# Shaping a nanobody against a transglycosylase SLT domain protein

The target was a transglycosylase SLT domain-containing protein from Rhodospirillaceae bacterium TMED167, possibly just one domain of it. The site spanned several helices and a loop, mixing acidic and aromatic side chains.

Target sequence: MAPDARQLRELVIKPALSEIELWSPAAEELVLGTAIIESRLSFIKQLGRGPALGLWQIEPDTHRDVYQNFLEYREGLYDQVMSLSAPGQTFEENLTSNMQYGAAICRLC

Starting nanobody, 113 residues: QVQLQESGGGLVQPGGSLRLSCAASGTIVSDNIMGWYRQAPGKERELVASIPTRGRLKYAESVEGRFTISRDNVKNTLYLQMNSLKPEDTAMYYCRDQFETSWGQGTQVTVSS

Computed backbone of the complex, before any changes:
Amino acid sequence: MAPDARQLRELVIKPALSEIELWSPAAEELVLGTAIIESRLSFIKQLGRGPALGLWQIEPDTHRDVYQNFLEYREGLYDQVMSLSAPGQTFEENLTSNMQYGAAICRLC
Amino acid sequence: QVQLQESGGGLVQPGGSLRLSCAASGTIVSDNIMGWYRQAPGKERELVASIPTRGRLKYAESVEGRFTISRDNVKNTLYLQMNSLKPEDTAMYYCRDQFETSWGQGTQVTVSS
């Protein structure tokens, strides 16, 4: 199932970026454009062989770097990202299947 | 290849204690964000406790004050000390690197009179 770009903007990106207090019109456009370029809004795992995950096609090593080299030093922002996560899923599972979480991680890249 | 082996589960009376262990190979516990999860029959899996590479420990509200996550970097092992156990803590418990997606067999904890 492919999300409509308008719905992705309004129901996923804007709420996620607002929750982490990093929304702006420019940030919203960048995150939306990245999803379109990376996944064409049609797949959540890299086609063929490759480890990139979610609508934003974020590599696992990049995902780990966001935490280890940034979020772990920003406790307030860390908690805001966690508020978007599904607590029964690992960070990698969230990146794959939780669009608001994925949008937030994309914004922090 | 990352391998995580949970152990230490068992049957215990309410108010009792258990210590779960997670022996790791193929990854270094201190270099990763690790967590304990649990899943009771018919329920969604939930995060119980998380230990970051730096910063503060995180706990589910239902276990805060009763459970303690820790690690031993020499043995490359993650622990969950569970005190004041209640019947609602009955579940299969799993340890995970937060950046992994596959789940192993876990270790069963049963709290029953």

Every structure and outcome here was computed, not measured in a lab. Each trial modified the best design so far, called the template. Numbering runs sequentially along each chain rather than following an antibody scheme, and residues are the binder's unless marked as the target's.

## Trial 1: N32T

In CDR1, N32 hydrogen-bonded to target R64. Predicted affinity for the N32T variant went up, and it became the template. Threonine kept the same bond, so the contacts did not explain the gain.

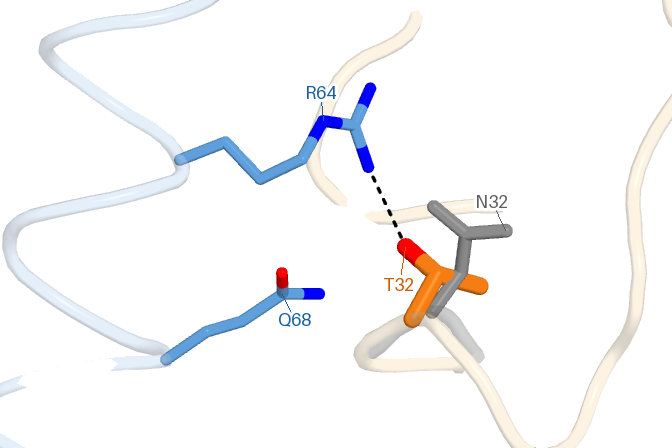
N32T beside target R64 and Q68, with the old side chain gray, the new one orange and target residues blue. Each close-up shows one of several predicted models, with close polar atoms joined by dashes; the text follows the consensus of the predictions, so the two can differ.

## Trial 2: P52F, T53G, T101S

In CDR2, P52 grazed target E72 and T53 hydrogen-bonded to it. In CDR3, T101 rested against target E92 and E93. The variant was expected to bind far less avidly than the template. It could not be placed reliably, perhaps because phenylalanine crowded CDR2 or glycine lacked the hydroxyl of T53.

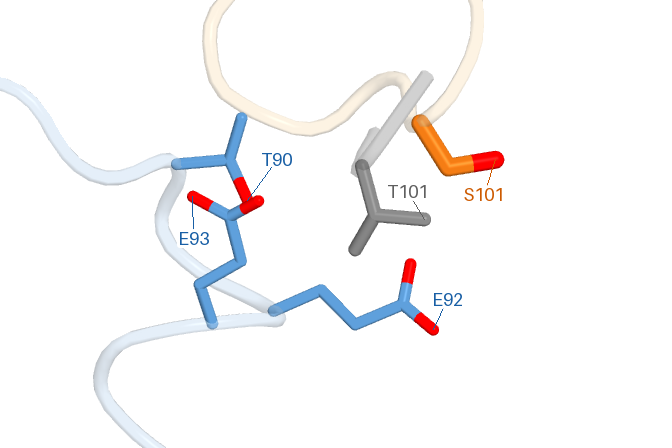
T101S with target T90, E92 and E93.

## Trial 3: T53K, R54K, Q98V

T53 and R54 hydrogen-bonded to target E72, and R54 also to target Y73. Q98 paired its backbone with target F91 and E92. Modelled binding deteriorated sharply after these substitutions. No dependable arrangement emerged, and the cause could have lain in either CDR2 or CDR3.

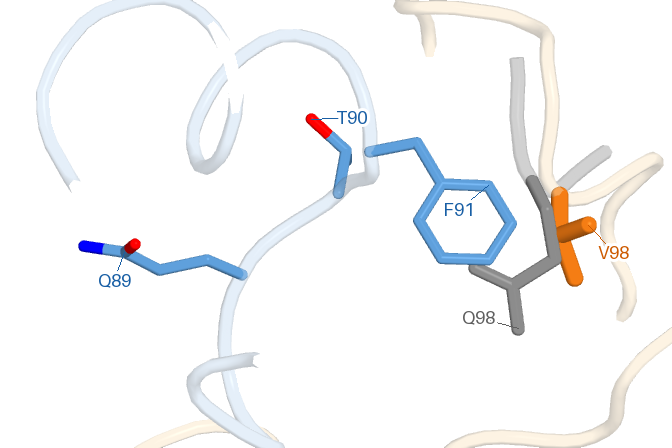
Q98V with target Q89, T90 and F91.

## Trial 4: T53S, R54M, F99W

T53 and R54 held target E72 and Y73, while F99 nestled among target H63, R64, Y67 and F91. Predicted affinity fell steeply, leaving the binder's position uncertain. Tryptophan may have been too bulky, or CDR2 may have lost useful polar contacts.

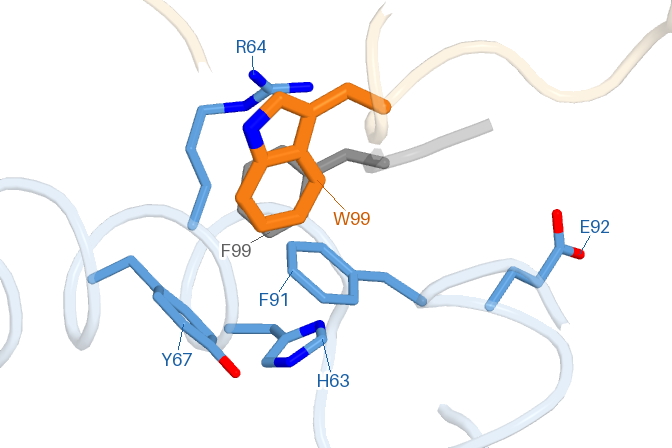
F99W among target H63, R64, Y67 and F91.

## Trial 5: I33M, T53H, R54H

I33 lay against target Y67, E72 and F91, while T53 and R54 engaged target E72 and Y73. This binder was expected to bind less avidly than the template.

M33 traded target E72 for target Y78, and H54 preserved the arginine's contacts. H53 lost the hydrogen bonding to target E72, and framework Y37 left the target loop. Either loss could have contributed.

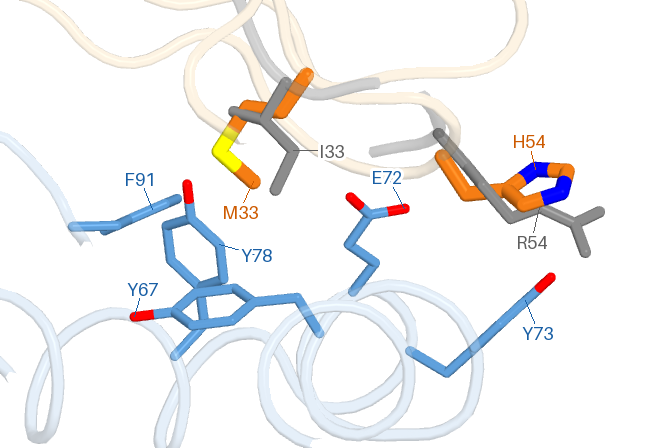
I33M and R54H with target Y67, E72, Y73, Y78 and F91.

## Trial 6: F99K

The ring of F99 sat among target H63, R64, Y67 and F91. Computed binding deteriorated greatly after F99K, and no trustworthy complex formed. Lysine probably sacrificed aromatic packing while bringing a positive charge near target R64.

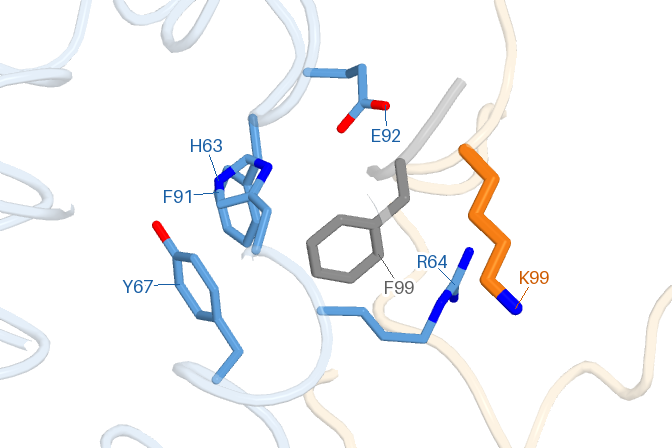
F99K laid onto the template's pose, near target H63, R64, Y67 and F91.

## Trial 7: T101H

T101 leaned on target E92 and E93. Predicted affinity for the T101H variant dropped sharply. Histidine only skimmed target T90, E92 and E93, and the backbone hydrogen bonds linking Q98 and E100 to target T90, F91 and E92 disappeared. The larger ring likely pushed CDR3 out of alignment.

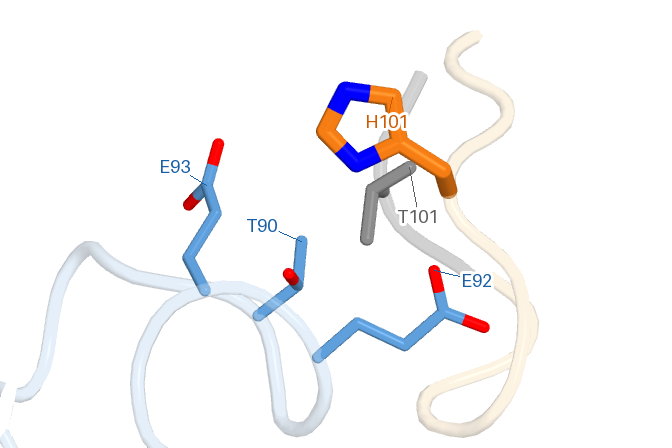
T101H with target T90, E92 and E93.

## Trial 8: D31W, S50R, T53S

D31 made a backbone hydrogen bond with target Q68, S50 had no lasting contact, and T53 bonded to target E72. The variant was predicted to bind much less avidly than the template. Its placement was unresolved. Serine retained a hydroxyl, so the bulky newcomers or the loss of threonine's methyl group may have mattered.

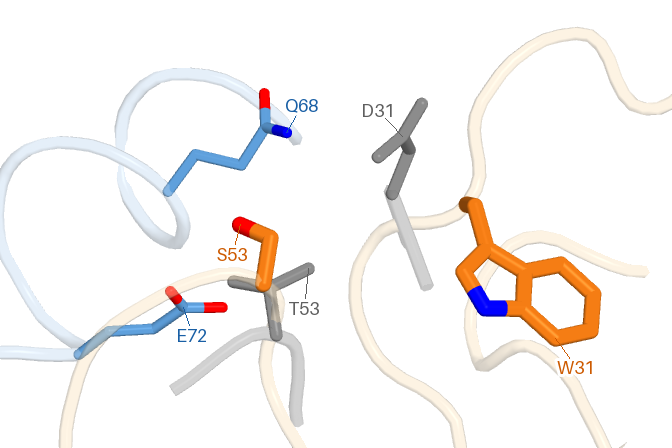
T53S and D31W with target Q68 and E72.

## Trial 9: T53Y, R56Q, Q98P

T53 bonded to target E72, R56 formed salt bridges with target E75 and D79, and Q98 paired with the target backbone at F91 and E92. Modelled binding worsened severely, with no reliable geometry. Glutamine lacks a charge, proline lacks a backbone hydrogen bond donor, and tyrosine needs room, so each was a plausible cause.

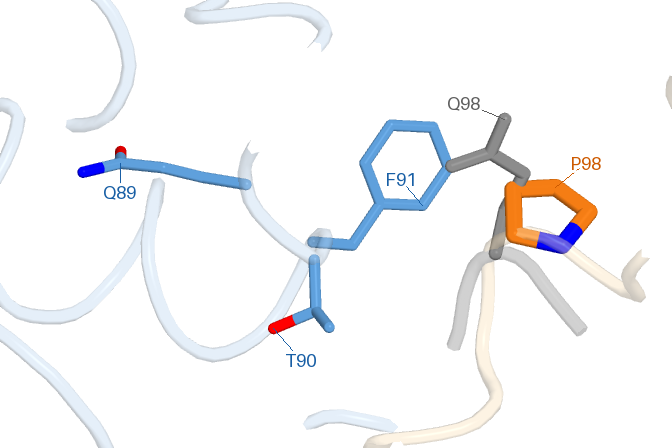
Q98P with target Q89, T90 and F91.

## Trial 10: K58R

In CDR2, K58 formed salt bridges with target E75 and D79 and lay against target Y78. Predicted affinity for the K58R variant rose, and the substitution joined N32T in the template.

Arginine kept those contacts and added a hydrogen bond to the backbone of target E75, while T53 gained contact with target Q68. The broad guanidinium group probably suited this acidic patch by offering more donors with the same charge.

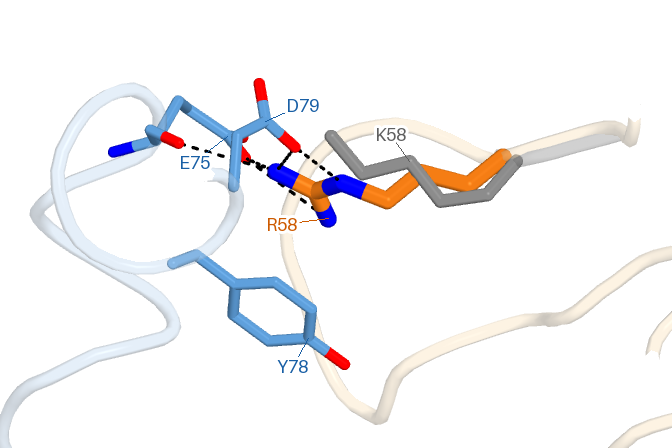
K58R with target E75, Y78 and D79.

## Trial 11: P52N, Q98M, F99Y

P52 touched target E72, Q98 hydrogen-bonded to target F91 and E92, and F99 contacted target H63, R64, Y67 and F91. This binder was expected to bind more avidly than the template, and all three substitutions were carried forward.

N52 reached target Y78 as well as E72, and R56 gained contacts with target E75 and Y78. M98 stayed against target F91 without the hydrogen bonds, Y99 touched target R64 and F91, and Y37 lost contacts with the target loop. A closer CDR2 fit may have outweighed the losses, though no substitution was tested alone.

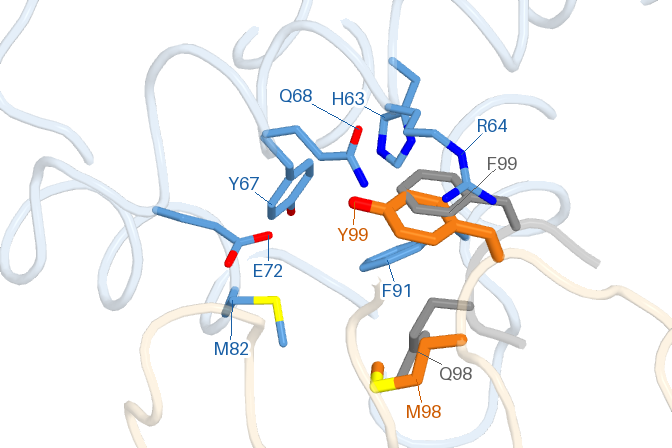
F99Y and Q98M with target H63, R64, Y67, M82 and F91.

## Trial 12: T53Y, R58Y, Y99D

T53 bonded to target E72, R58 now engaged target Y78, D79, M82 and S83, and Y99 lay against target R64 and F91. Predicted affinity plunged, and the binder found no convincing position. Likely causes included losing the charge at 58, losing the ring at 99 and crowding at 53.

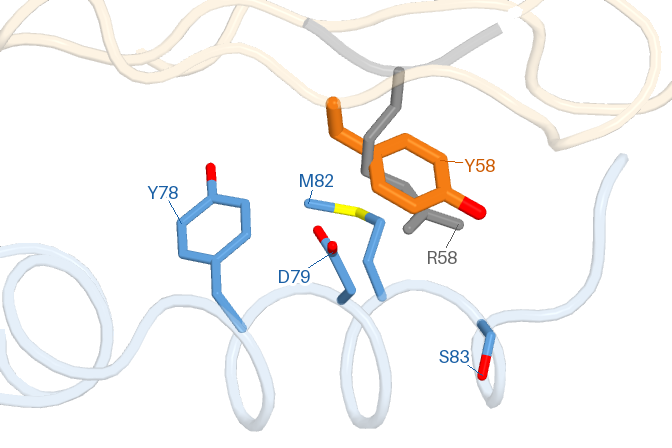
R58Y with target Y78, D79, M82 and S83.

## Trial 13: D31S, R58P, Y99R

D31 brushed target Q68, R58 formed a salt bridge with target D79, and Y99 met target R64 and F91. The variant was expected to bind far less avidly than the template. Its contacts could not be assigned. Proline could not supply the salt bridge, and R99 may have repelled target R64.

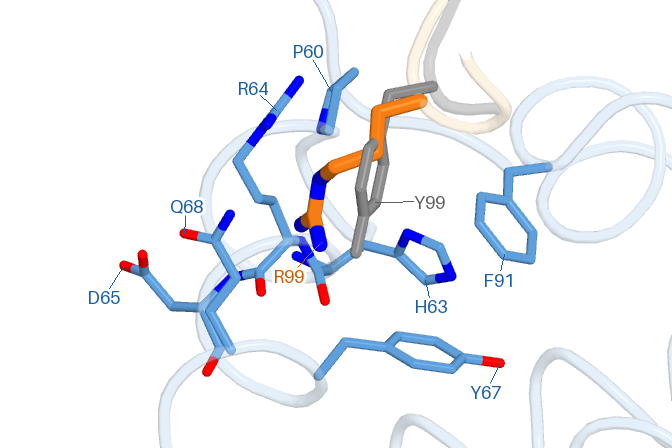
Y99R laid onto the template's pose, near target H63, R64, Y67 and F91.

## Trial 14: T32N, N52L, R58V

T32 no longer had a stable partner, N52 touched target E72 and Y78, and R58 spanned target Y78, D79, M82 and S83. Computed binding deteriorated markedly after these substitutions.

N32 regained the bond to target R64 and L52 kept the asparagine's contacts, but V58 made no lasting contact and R56 left target Y78. Losing the long, charged side chain at 58 seemed the likeliest cause, although it was not isolated.

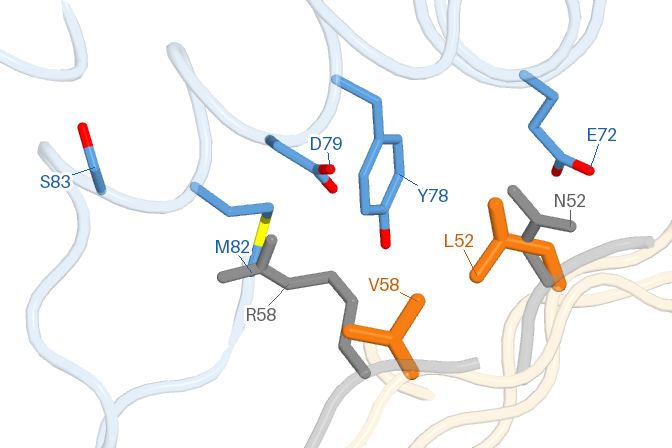
R58V and N52L with target E72, Y78, D79, M82 and S83.

## Trial 15: S50K, R56K, R58N

S50 grazed target M82, R56 formed salt bridges with target E75 and D79, and R58 also paired with target D79. Predicted affinity fell a long way, with no credible docking arrangement. Replacing both arginines may have loosened the hold on the acidic patch, and K50 may have lacked room.

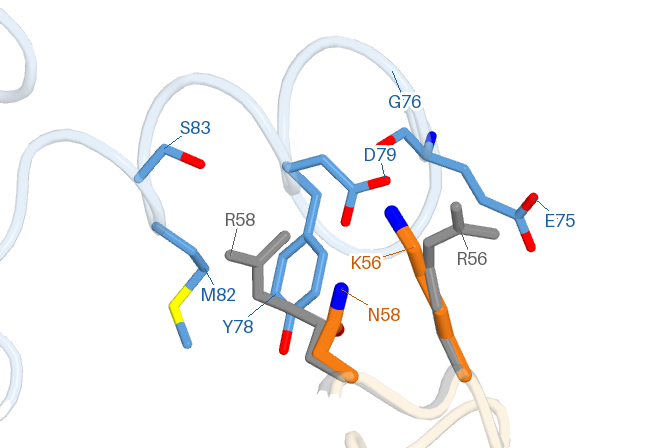
R58N and R56K laid onto the template's pose, near target E75, Y78, D79 and M82.

## Trial 16: I33V, T53S, T101R

I33 contacted target Y67, E72 and F91, T53 bonded to target E72, and T101 touched target E92. This binder was predicted to bind much less avidly than the template, and its orientation was unclear. Arginine may have disturbed CDR3 as histidine had, while valine and serine offered less packing surface.

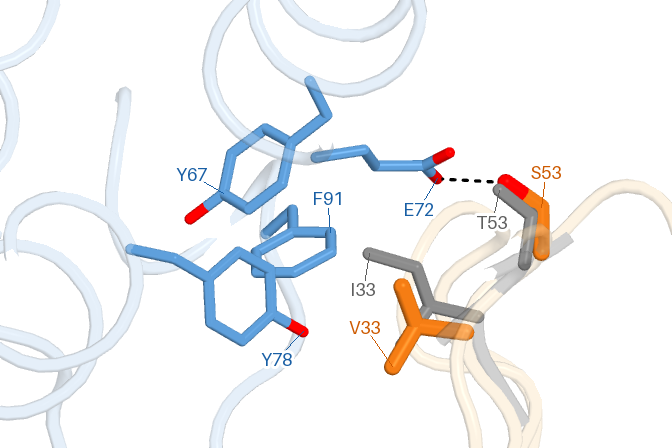
I33V and T53S with target Y67, E72, Y78 and F91.

## Trial 17: N52L, R58K, Y99F

N52 touched target E72 and Y78, R58 engaged target Y78, D79, M82 and S83, and Y99 met target R64 and F91. Modelled binding deteriorated after these substitutions.

L52 kept the same partners, and F99 added target Y67. K58 formed salt bridges with target E75 and D79 but missed target M82 and S83, while R56 lost target Y78 and D79. A weaker CDR2 grip was a plausible explanation.

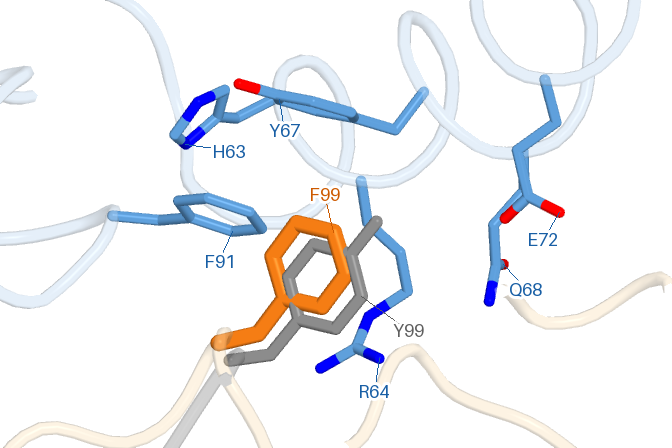
Y99F with target H63, R64, Y67 and F91.

## The final design

The best design came from trial 11 and carried N32T, P52N, K58R, Q98M and F99Y. It was predicted to bind far better than the start, with a confidently modelled interface.

Final sequence: QVQLQESGGGLVQPGGSLRLSCAASGTIVSDTIMGWYRQAPGKERELVASINTRGRLRYAESVEGRFTISRDNVKNTLYLQMNSLKPEDTAMYYCRDMYETSWGQGTQVTVSS

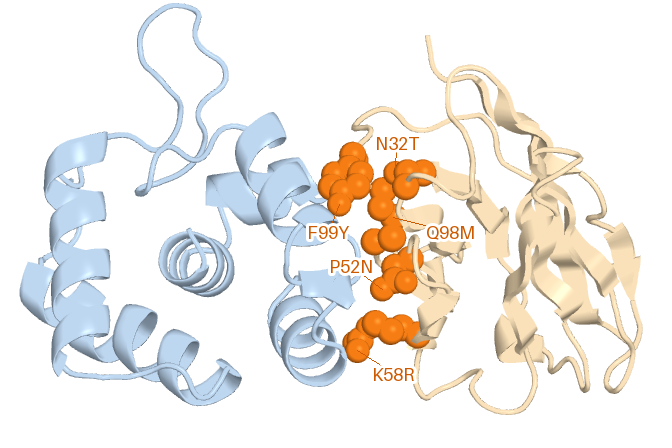
The final complex, with the target pale blue, the binder pale orange and side chains that differ from the start as orange spheres.

## What this target wants from a binder

The predictions favored long, positive side chains facing target E75, Y78 and D79, supplied by R56 and R58. Arginine beat lysine at 58 in a direct comparison. Nearby, N52, T53 and R54 gathered around target E72. Every variant replacing T53 fared worse, though always with other substitutions present.

Around target F91, the favored design used hydrophobic I33 and M98 and an aromatic ring at 99, where both phenylalanine and tyrosine served in templates. Compact threonine suited 101 and also beat asparagine at 32, for unclear reasons. Framework R45, L47 and W103 completed the interface along the target loop.

The predictions argued most directly against lysine at 99 and histidine at 101. Combined substitutions also suggested avoiding other charges at 99, other bulky residues at 101 and uncharged residues at 58.